Scientist: How does a small helical binder cover a surface where oily side chains lie among charged and polar ones, without stranding a charge away from water? The target is a DUF1059 domain-containing protein from Chloroflexota.

Target sequence: MLIRYSCKDMGLTCQFFVKGVTLEEVTKMAFDHVMEKHQDQFNNIQTEAEIERMQQALARSTRVVPG

Starting minibinder, 86 residues: SKELKRVAREIFENVLLPSVNKVTPENVKEIKRRDERRADRVLKKNGLGGSLKAKRIARYYTHFVIAPAAAAAAARKAMAEGAANQ

The predicted pose of the binder on its target:
Amino acid sequence: MLIRYSCKDMGLTCQFFVKGVTLEEVTKMAFDHVMEKHQDQFNNIQTEAEIERMQQALARSTRVVPG
Amino acid sequence: SKELKRVAREIFENVLLPSVNKVTPENVKEIKRRDERRADRVLKKNGLGGSLKAKRIARYYTHFVIAPAAAAAAARKAMAEGAANQ
């Protein structure tokens, strides 16, 4: 059972994705990438609607998949 | 900004990651609000309490961590209910 994060599922043009066994591991790797590569895009989020779209995209980007 | 990156990492490691395994479908809103308050305290401690930009970034990173945790908890619950169906 694996957990997967994908920038593509967030609506970004980035090809980054990560898979891991634990949510903590995947979240840390995804956070490190976003802080390094996408900080400007996330720093400009201004509206509740943008935040809600991001939450839905994050939910879709986090999947339990067969390992 | 280098200062904002450092403070965001402090919030992530000290406030948000410890919450990841505690999130349930039932408590997600409460944990999100609690972690937002805790993140605001970290910002204030680091001289950023008056920065609207820093507050929005902290709220955004709280969502970044808590939303996947809630989705994983909901998926795990749904799989358990399917298995328990006999």

Colleague: Every structure and outcome here comes from computer prediction, with no binding measured. Replacements are always in the binder, and each step builds on the best design so far.

Scientist: What does I57M/H63N, in helix 3, do?

Colleague: It is predicted to bind better, and both replacements carry forward. N63 keeps the histidine's hydrogen bond to target Q55 but lies against target I51 instead of M54. M57 only grazes target N43, where isoleucine rested. Elsewhere, binder R9 gains a salt bridge to target E36, and binder R56 a hydrogen bond to the target's Q46 backbone. These may help, but neither replacement can take sole credit.

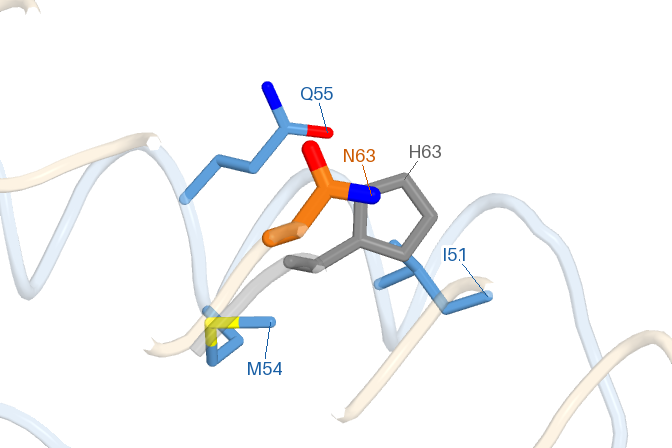
H63N beside target I51, M54 and Q55, with the old side chain gray, the new one orange and target residues blue. Dashes in these pictures mark polar contacts in a single prediction; the discussion ignores those that don't recur across predictions.

Scientist: And A8G in helix 1, with M57I?

Colleague: Predicted binding is about the same, so neither is kept. Glycine lacks the methyl group that met target M35, while residue 57 skims target N43 either way. Binder Y61 picks up target F31 and M35, perhaps compensating.

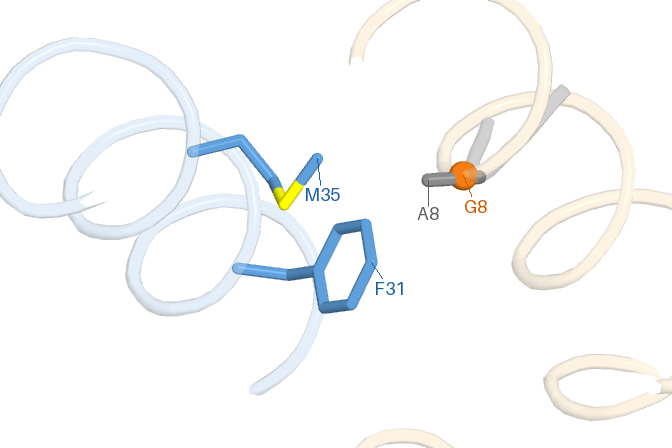
A8G with target F31 and M35.

Scientist: How does K5H/R56V/M57L fare?

Colleague: This is expected to be a weaker binder. In helix 1, H5 exchanges lysine's salt bridge with target E36 for a hydrogen bond to target Q39. V56 touches target I45 and I51, but its side chain cannot bond to the Q46 backbone. L57 reaches target F42. The lost polar links may outweigh the added nonpolar contact.

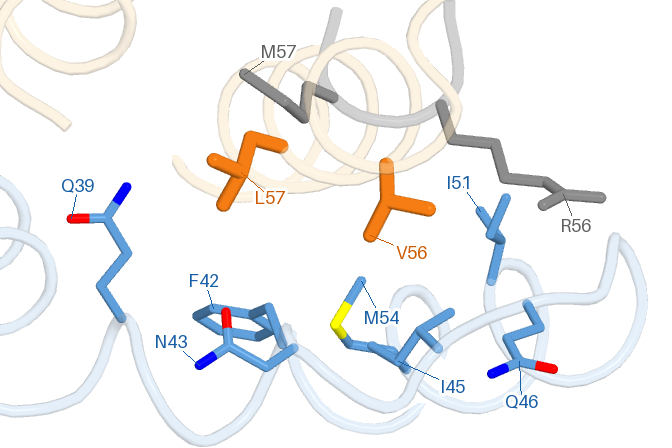
R56V/M57L with target F42, N43, I45, Q46 and I51.

Scientist: What about F12D/L17M/A75F?

Colleague: It is predicted to bind far worse. Beforehand, helix 1 lays F12 across target T27, K28 and F31, and L17 against target E24, while A75 in helix 3 meets target V64. The variant cannot be placed reliably, so its contacts are unknown. A carboxylate facing the target's F31 ring is a plausible cause, though not an isolated one.

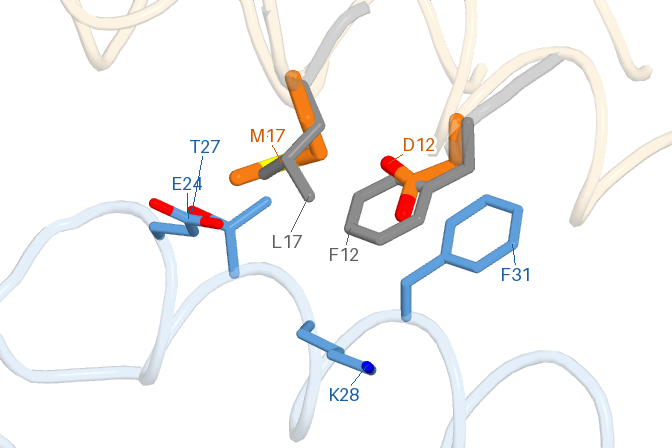
F12D/L17M laid onto the earlier design's pose, near target E24, T27, K28 and F31.

Scientist: And A72S alone, in helix 3?

Colleague: Expected binding hardly changes, and alanine stays. The more polar serine loosens the contact with target L23, apparently at little cost.

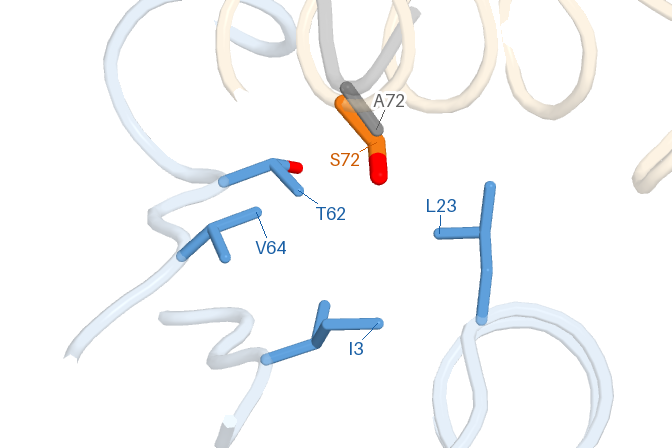
A72S with target I3, L23, T62 and V64.

Scientist: What comes of R9K/F12Y, in helix 1?

Colleague: The pair is predicted to bind about equally well and is not kept. Y12 preserves the ring's contacts and adds hydrogen bonds to target T27 and the backbone of E24 and K28. K9, though still positive, loses arginine's salt bridges to target D32 and E36. Gain and loss may cancel.

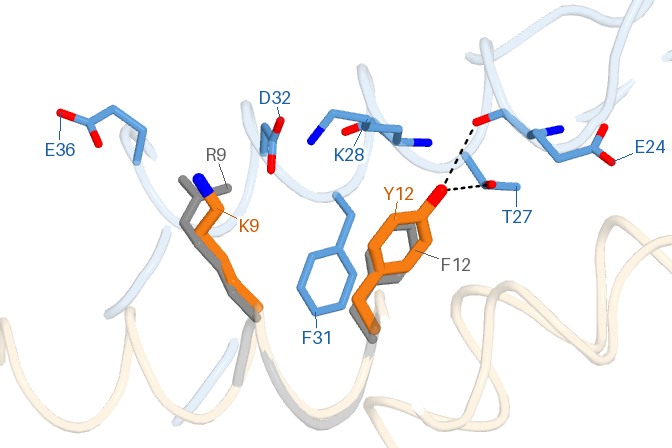
R9K/F12Y with target E24, T27, K28, F31, D32 and E36.

Scientist: Suppose the step is F12V/E13Q/P68I.

Colleague: Predicted binding stays level, so the best design so far stands. The smaller V12 holds target F31 but lets go of T27 and K28, which binder L17 now reaches. Q13 brushes target K28, where glutamate had no steady partner. In helix 3, I68 meets target L58 as proline did. In this combination, position 12 manages without a ring.

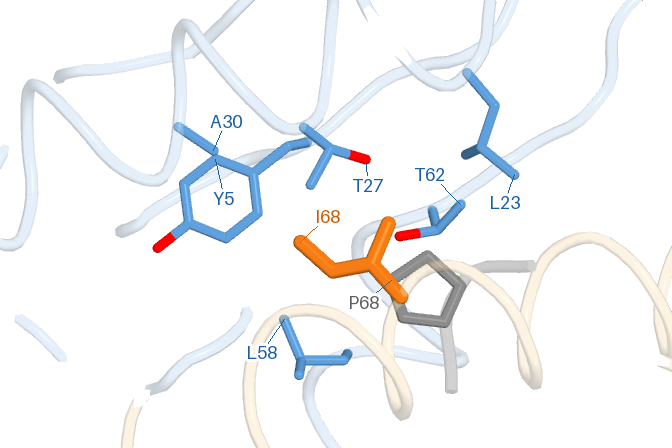
P68I with target Y5, L23, T27, A30, L58 and T62.

Scientist: How about L4T/R59Y, in helices 1 and 3?

Colleague: That gives what is expected to be a weaker binder. R59 lay along target I51 and formed a salt bridge with target E48, whereas the neutral tyrosine finds no lasting partner. T4 gives up leucine's contact with target N43 and only skims Q39. Losing the charge pair is a likely contributor.

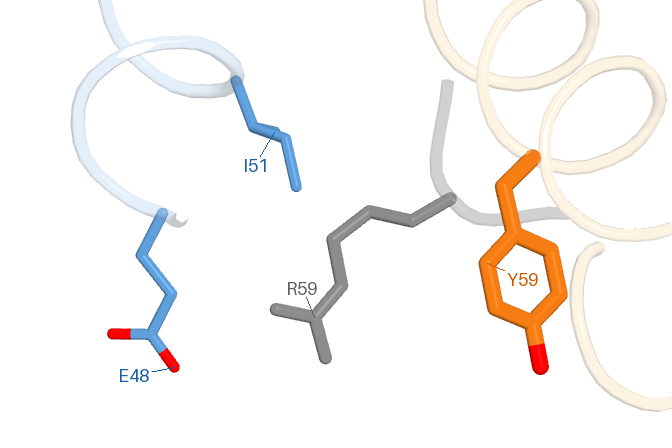
R59Y with target E48 and I51.

Scientist: And M57L/R59F/N63S?

Colleague: It is predicted to bind worse. L57 settles against target N43, and S63 retains the hydrogen bond to target Q55 while losing I51. F59 keeps neither of arginine's contacts with target E48 and I51. This again suggests that arginine suits position 59, although the other replacements could contribute.

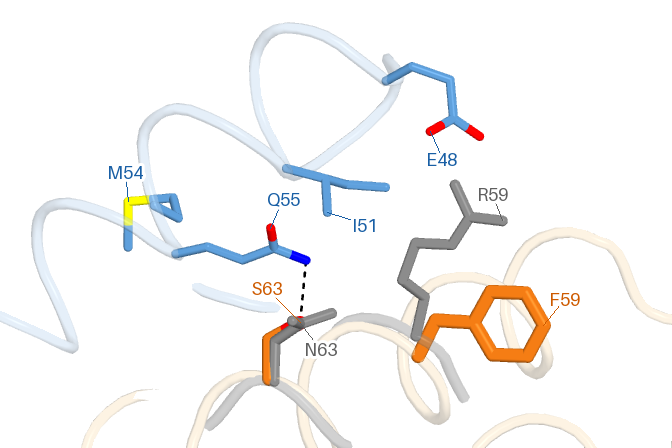
R59F/N63S with target E48, I51, M54 and Q55.

Scientist: Does R76E, a charge reversal in helix 3, matter?

Colleague: Predicted binding is essentially unchanged, and arginine remains. Either side chain touches target M1, so that contact seems indifferent to charge.

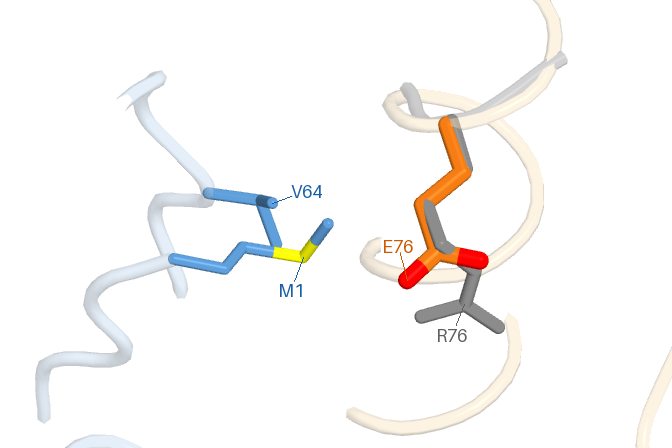
R76E with target M1 and V64.

Scientist: What happens with Y60L/V65S, in the same helix?

Colleague: The variant is expected to be a weaker binder. L60 still meets target F42, I45 and M54 but misses I51, which tyrosine reached. S65 scarcely meets target T27, where valine sat snugly. Both shrink the side chain, so poorer coverage of the target may be responsible.

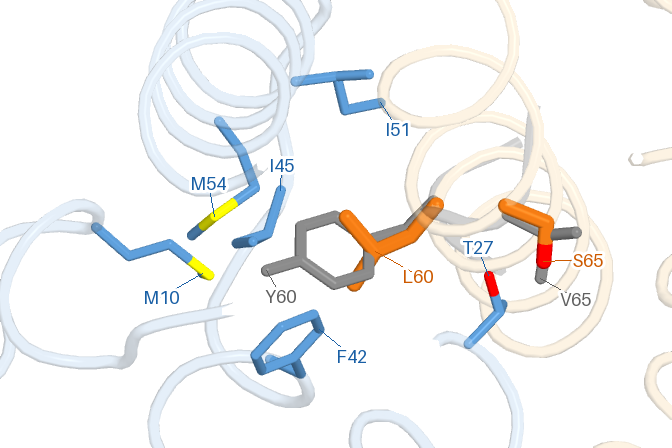
Y60L/V65S with target T27, F42, I45, I51 and M54.

Scientist: And M79V, toward the end of helix 3?

Colleague: It is predicted to bind much as before and is not adopted. The shorter valine loses methionine's contact with target V64, suggesting that this contact contributes little.

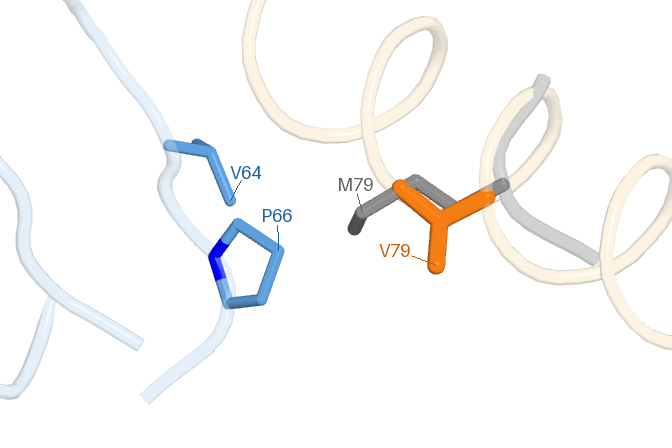
M79V with target V64 and P66.

Scientist: What does R59V/A69D do?

Colleague: This one is predicted to bind far worse. No dependable arrangement of the complex emerges, so only the old contacts offer clues. Valine cannot reproduce R59's salt bridge to target E48, and aspartate puts a charge where A69, in helix 3, grazed the oily target L23. Either could hurt.

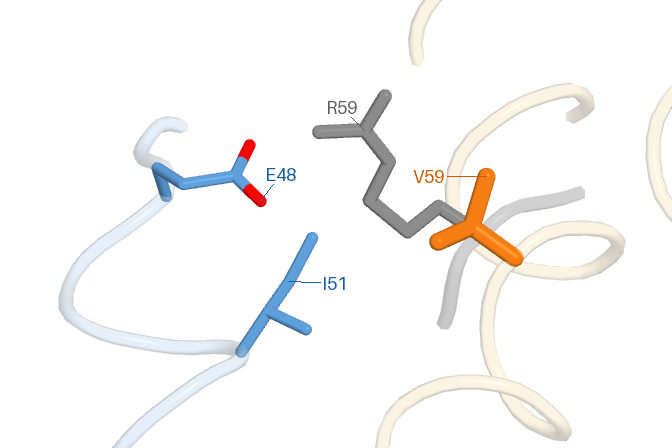
R59V laid onto the earlier design's pose, near target E48 and I51.

Scientist: What about P68I by itself?

Colleague: It is predicted to bind better and becomes the best design so far. I68 keeps proline's contact with target L58 and adds T62, while binder K53 and M57 gain target F42. Isoleucine offers more nonpolar surface and restores the backbone NH that proline lacks, which may steady helix 3. Its earlier companions, F12V/E13Q, may have masked the benefit.

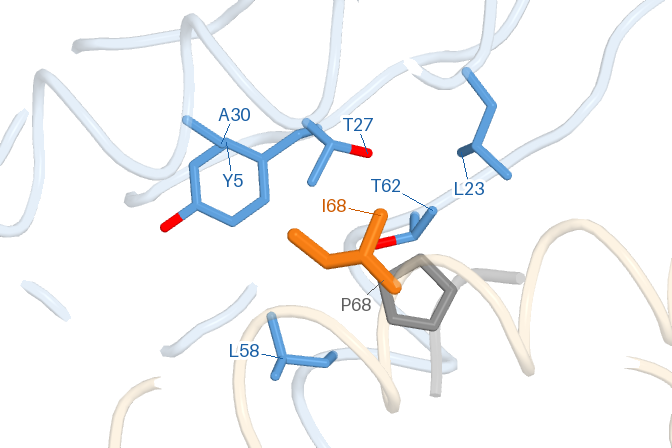
P68I with target Y5, L23, T27, A30, L58 and T62.

Scientist: How does Y61L/A72V/A75Q, all in helix 3, turn out?

Colleague: It is expected to be a far stronger binder, and all three carry forward. L61 covers target F31, M35 and F42, as tyrosine did. V72 extends alanine's contact with target L23 to I3 and V64. Q75 still touches target V64, adds R63, and hydrogen-bonds to the backbone of T62 and V64. Valine suits a nonpolar cluster, and an amide suits exposed strand backbone, but their shares of the gain cannot be separated from leucine's.

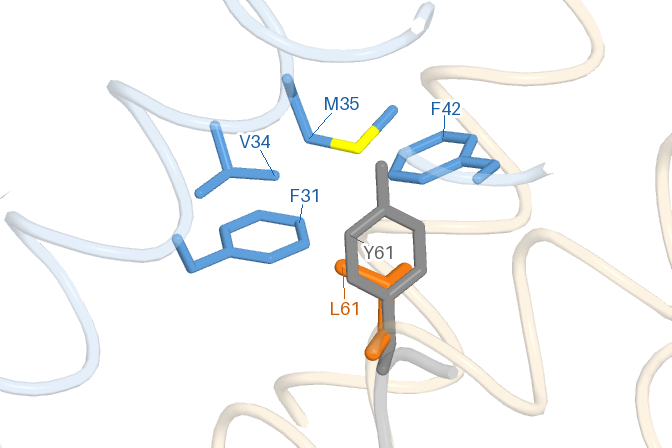
Y61L with target F31, V34, M35 and F42.

Scientist: And V20W/A69D, in helices 1 and 3?

Colleague: The pair is predicted to bind far worse. Both old residues rested on target L23. The bulky W20 spreads onto target E24 and T27 as well, and binder N21 loses its hydrogen bond to E24. D69 stays against target L23, where shielding a charge from water is probably costly. Both variants containing A69D fare badly, though neither isolates it.

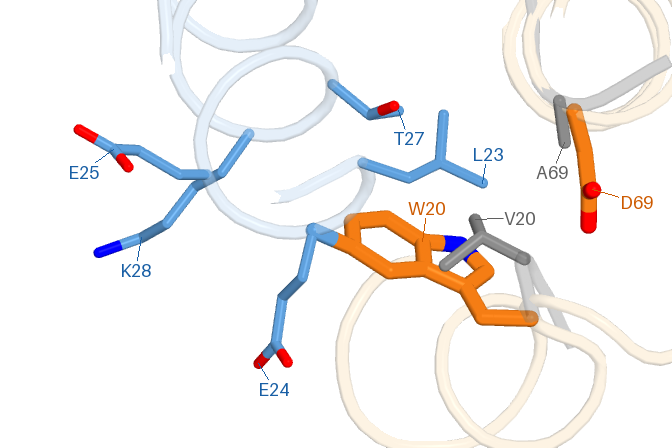
V20W/A69D with target L23, E24, E25, T27 and K28.

Scientist: What follows from L17R/A67L/V72F?

Colleague: It is expected to be a weaker binder. R17 adds a salt bridge to its existing partner, target E24. L67, in helix 3, adds target M54 to alanine's Q55 and L58, and F72 keeps valine's partners. These contacts do not explain the decline. The larger side chains may shift the fit, since binder R9 loses its salt bridge to target D32, and binder N21 its bond to target E24.

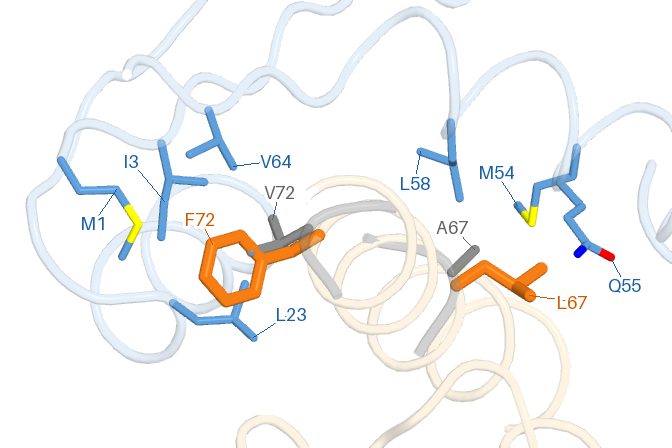
A67L/V72F with target I3, L23, M54, Q55, L58 and V64.

Scientist: And M57L/F64L/I68L, in helix 3?

Colleague: It is predicted to bind far worse. F64 spanned target Y5, A30, V34 and L58, but leucine reaches only L58. L68 moves from isoleucine's partners, target Y5, T27 and L58, to L23 and T62. L57 keeps target F42. Underfilling the hydrophobic patch around the ring seems the likeliest reason, with the changed shape at 68 possibly contributing.

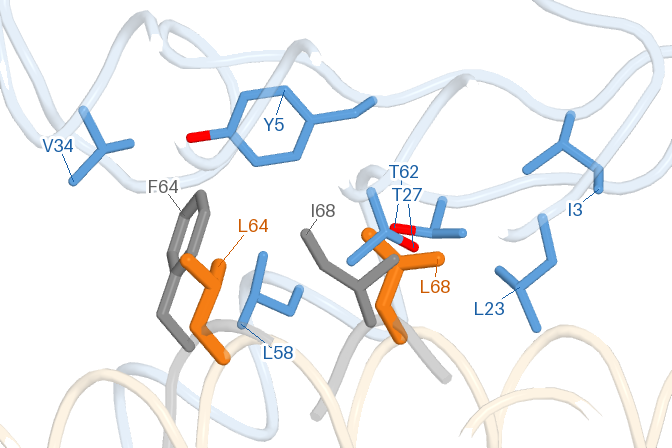
F64L/I68L with target Y5, L23, T27, V34, L58 and T62.

Scientist: Which design is best overall?

Colleague: The one carrying I57M/Y61L/H63N/P68I/A72V/A75Q, which is predicted to bind far better than the start, with a confidently modelled interface.

Its sequence: SKELKRVAREIFENVLLPSVNKVTPENVKEIKRRDERRADRVLKKNGLGGSLKAKRMARYLTNFVIAIAAAVAAQRKAMAEGAANQ

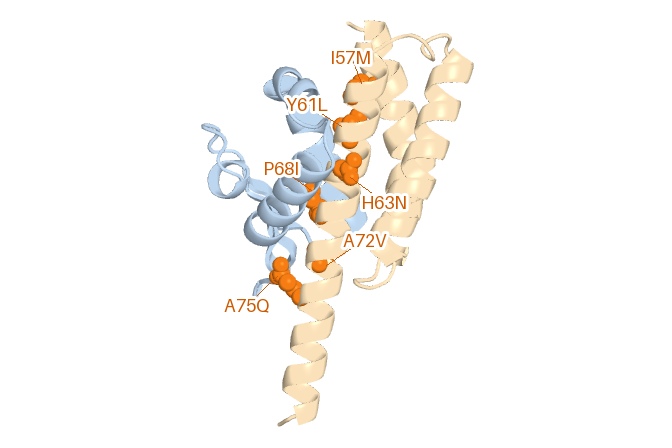
The whole final complex, with the target pale blue, the binder pale orange and side chains that differ from the start as orange spheres.

Scientist: So what does this target want from a binder?

Colleague: The predictions favor a closely fitted nonpolar face on helix 3. Aromatic F64 and branched I68 cover the patch around target Y5 and L58, binder Y60 and L61 flank target F42, and binder V72 meets target I3, L23 and V64. Helix 1 adds an uncharged, largely hydrophobic residue at 12 against target F31.

Around that core they favor matched polar groups: positive binder residues at 5, 9 and 59 toward target E36, D32 and E48, hydrogen-bond donors at 21 and 56 for target E24 and Q46, and glutamine at 75 for the target's strand backbone. Binder positions 76 and 79 look tolerant.

They disfavor combinations that put aspartate at binder 12 or 69, remove R59, shrink 60, 64 or 65, or add much bulk at 20, 67 or 72. Most of these preferences are inferred from grouped replacements, and only P68I shows a predicted gain on its own.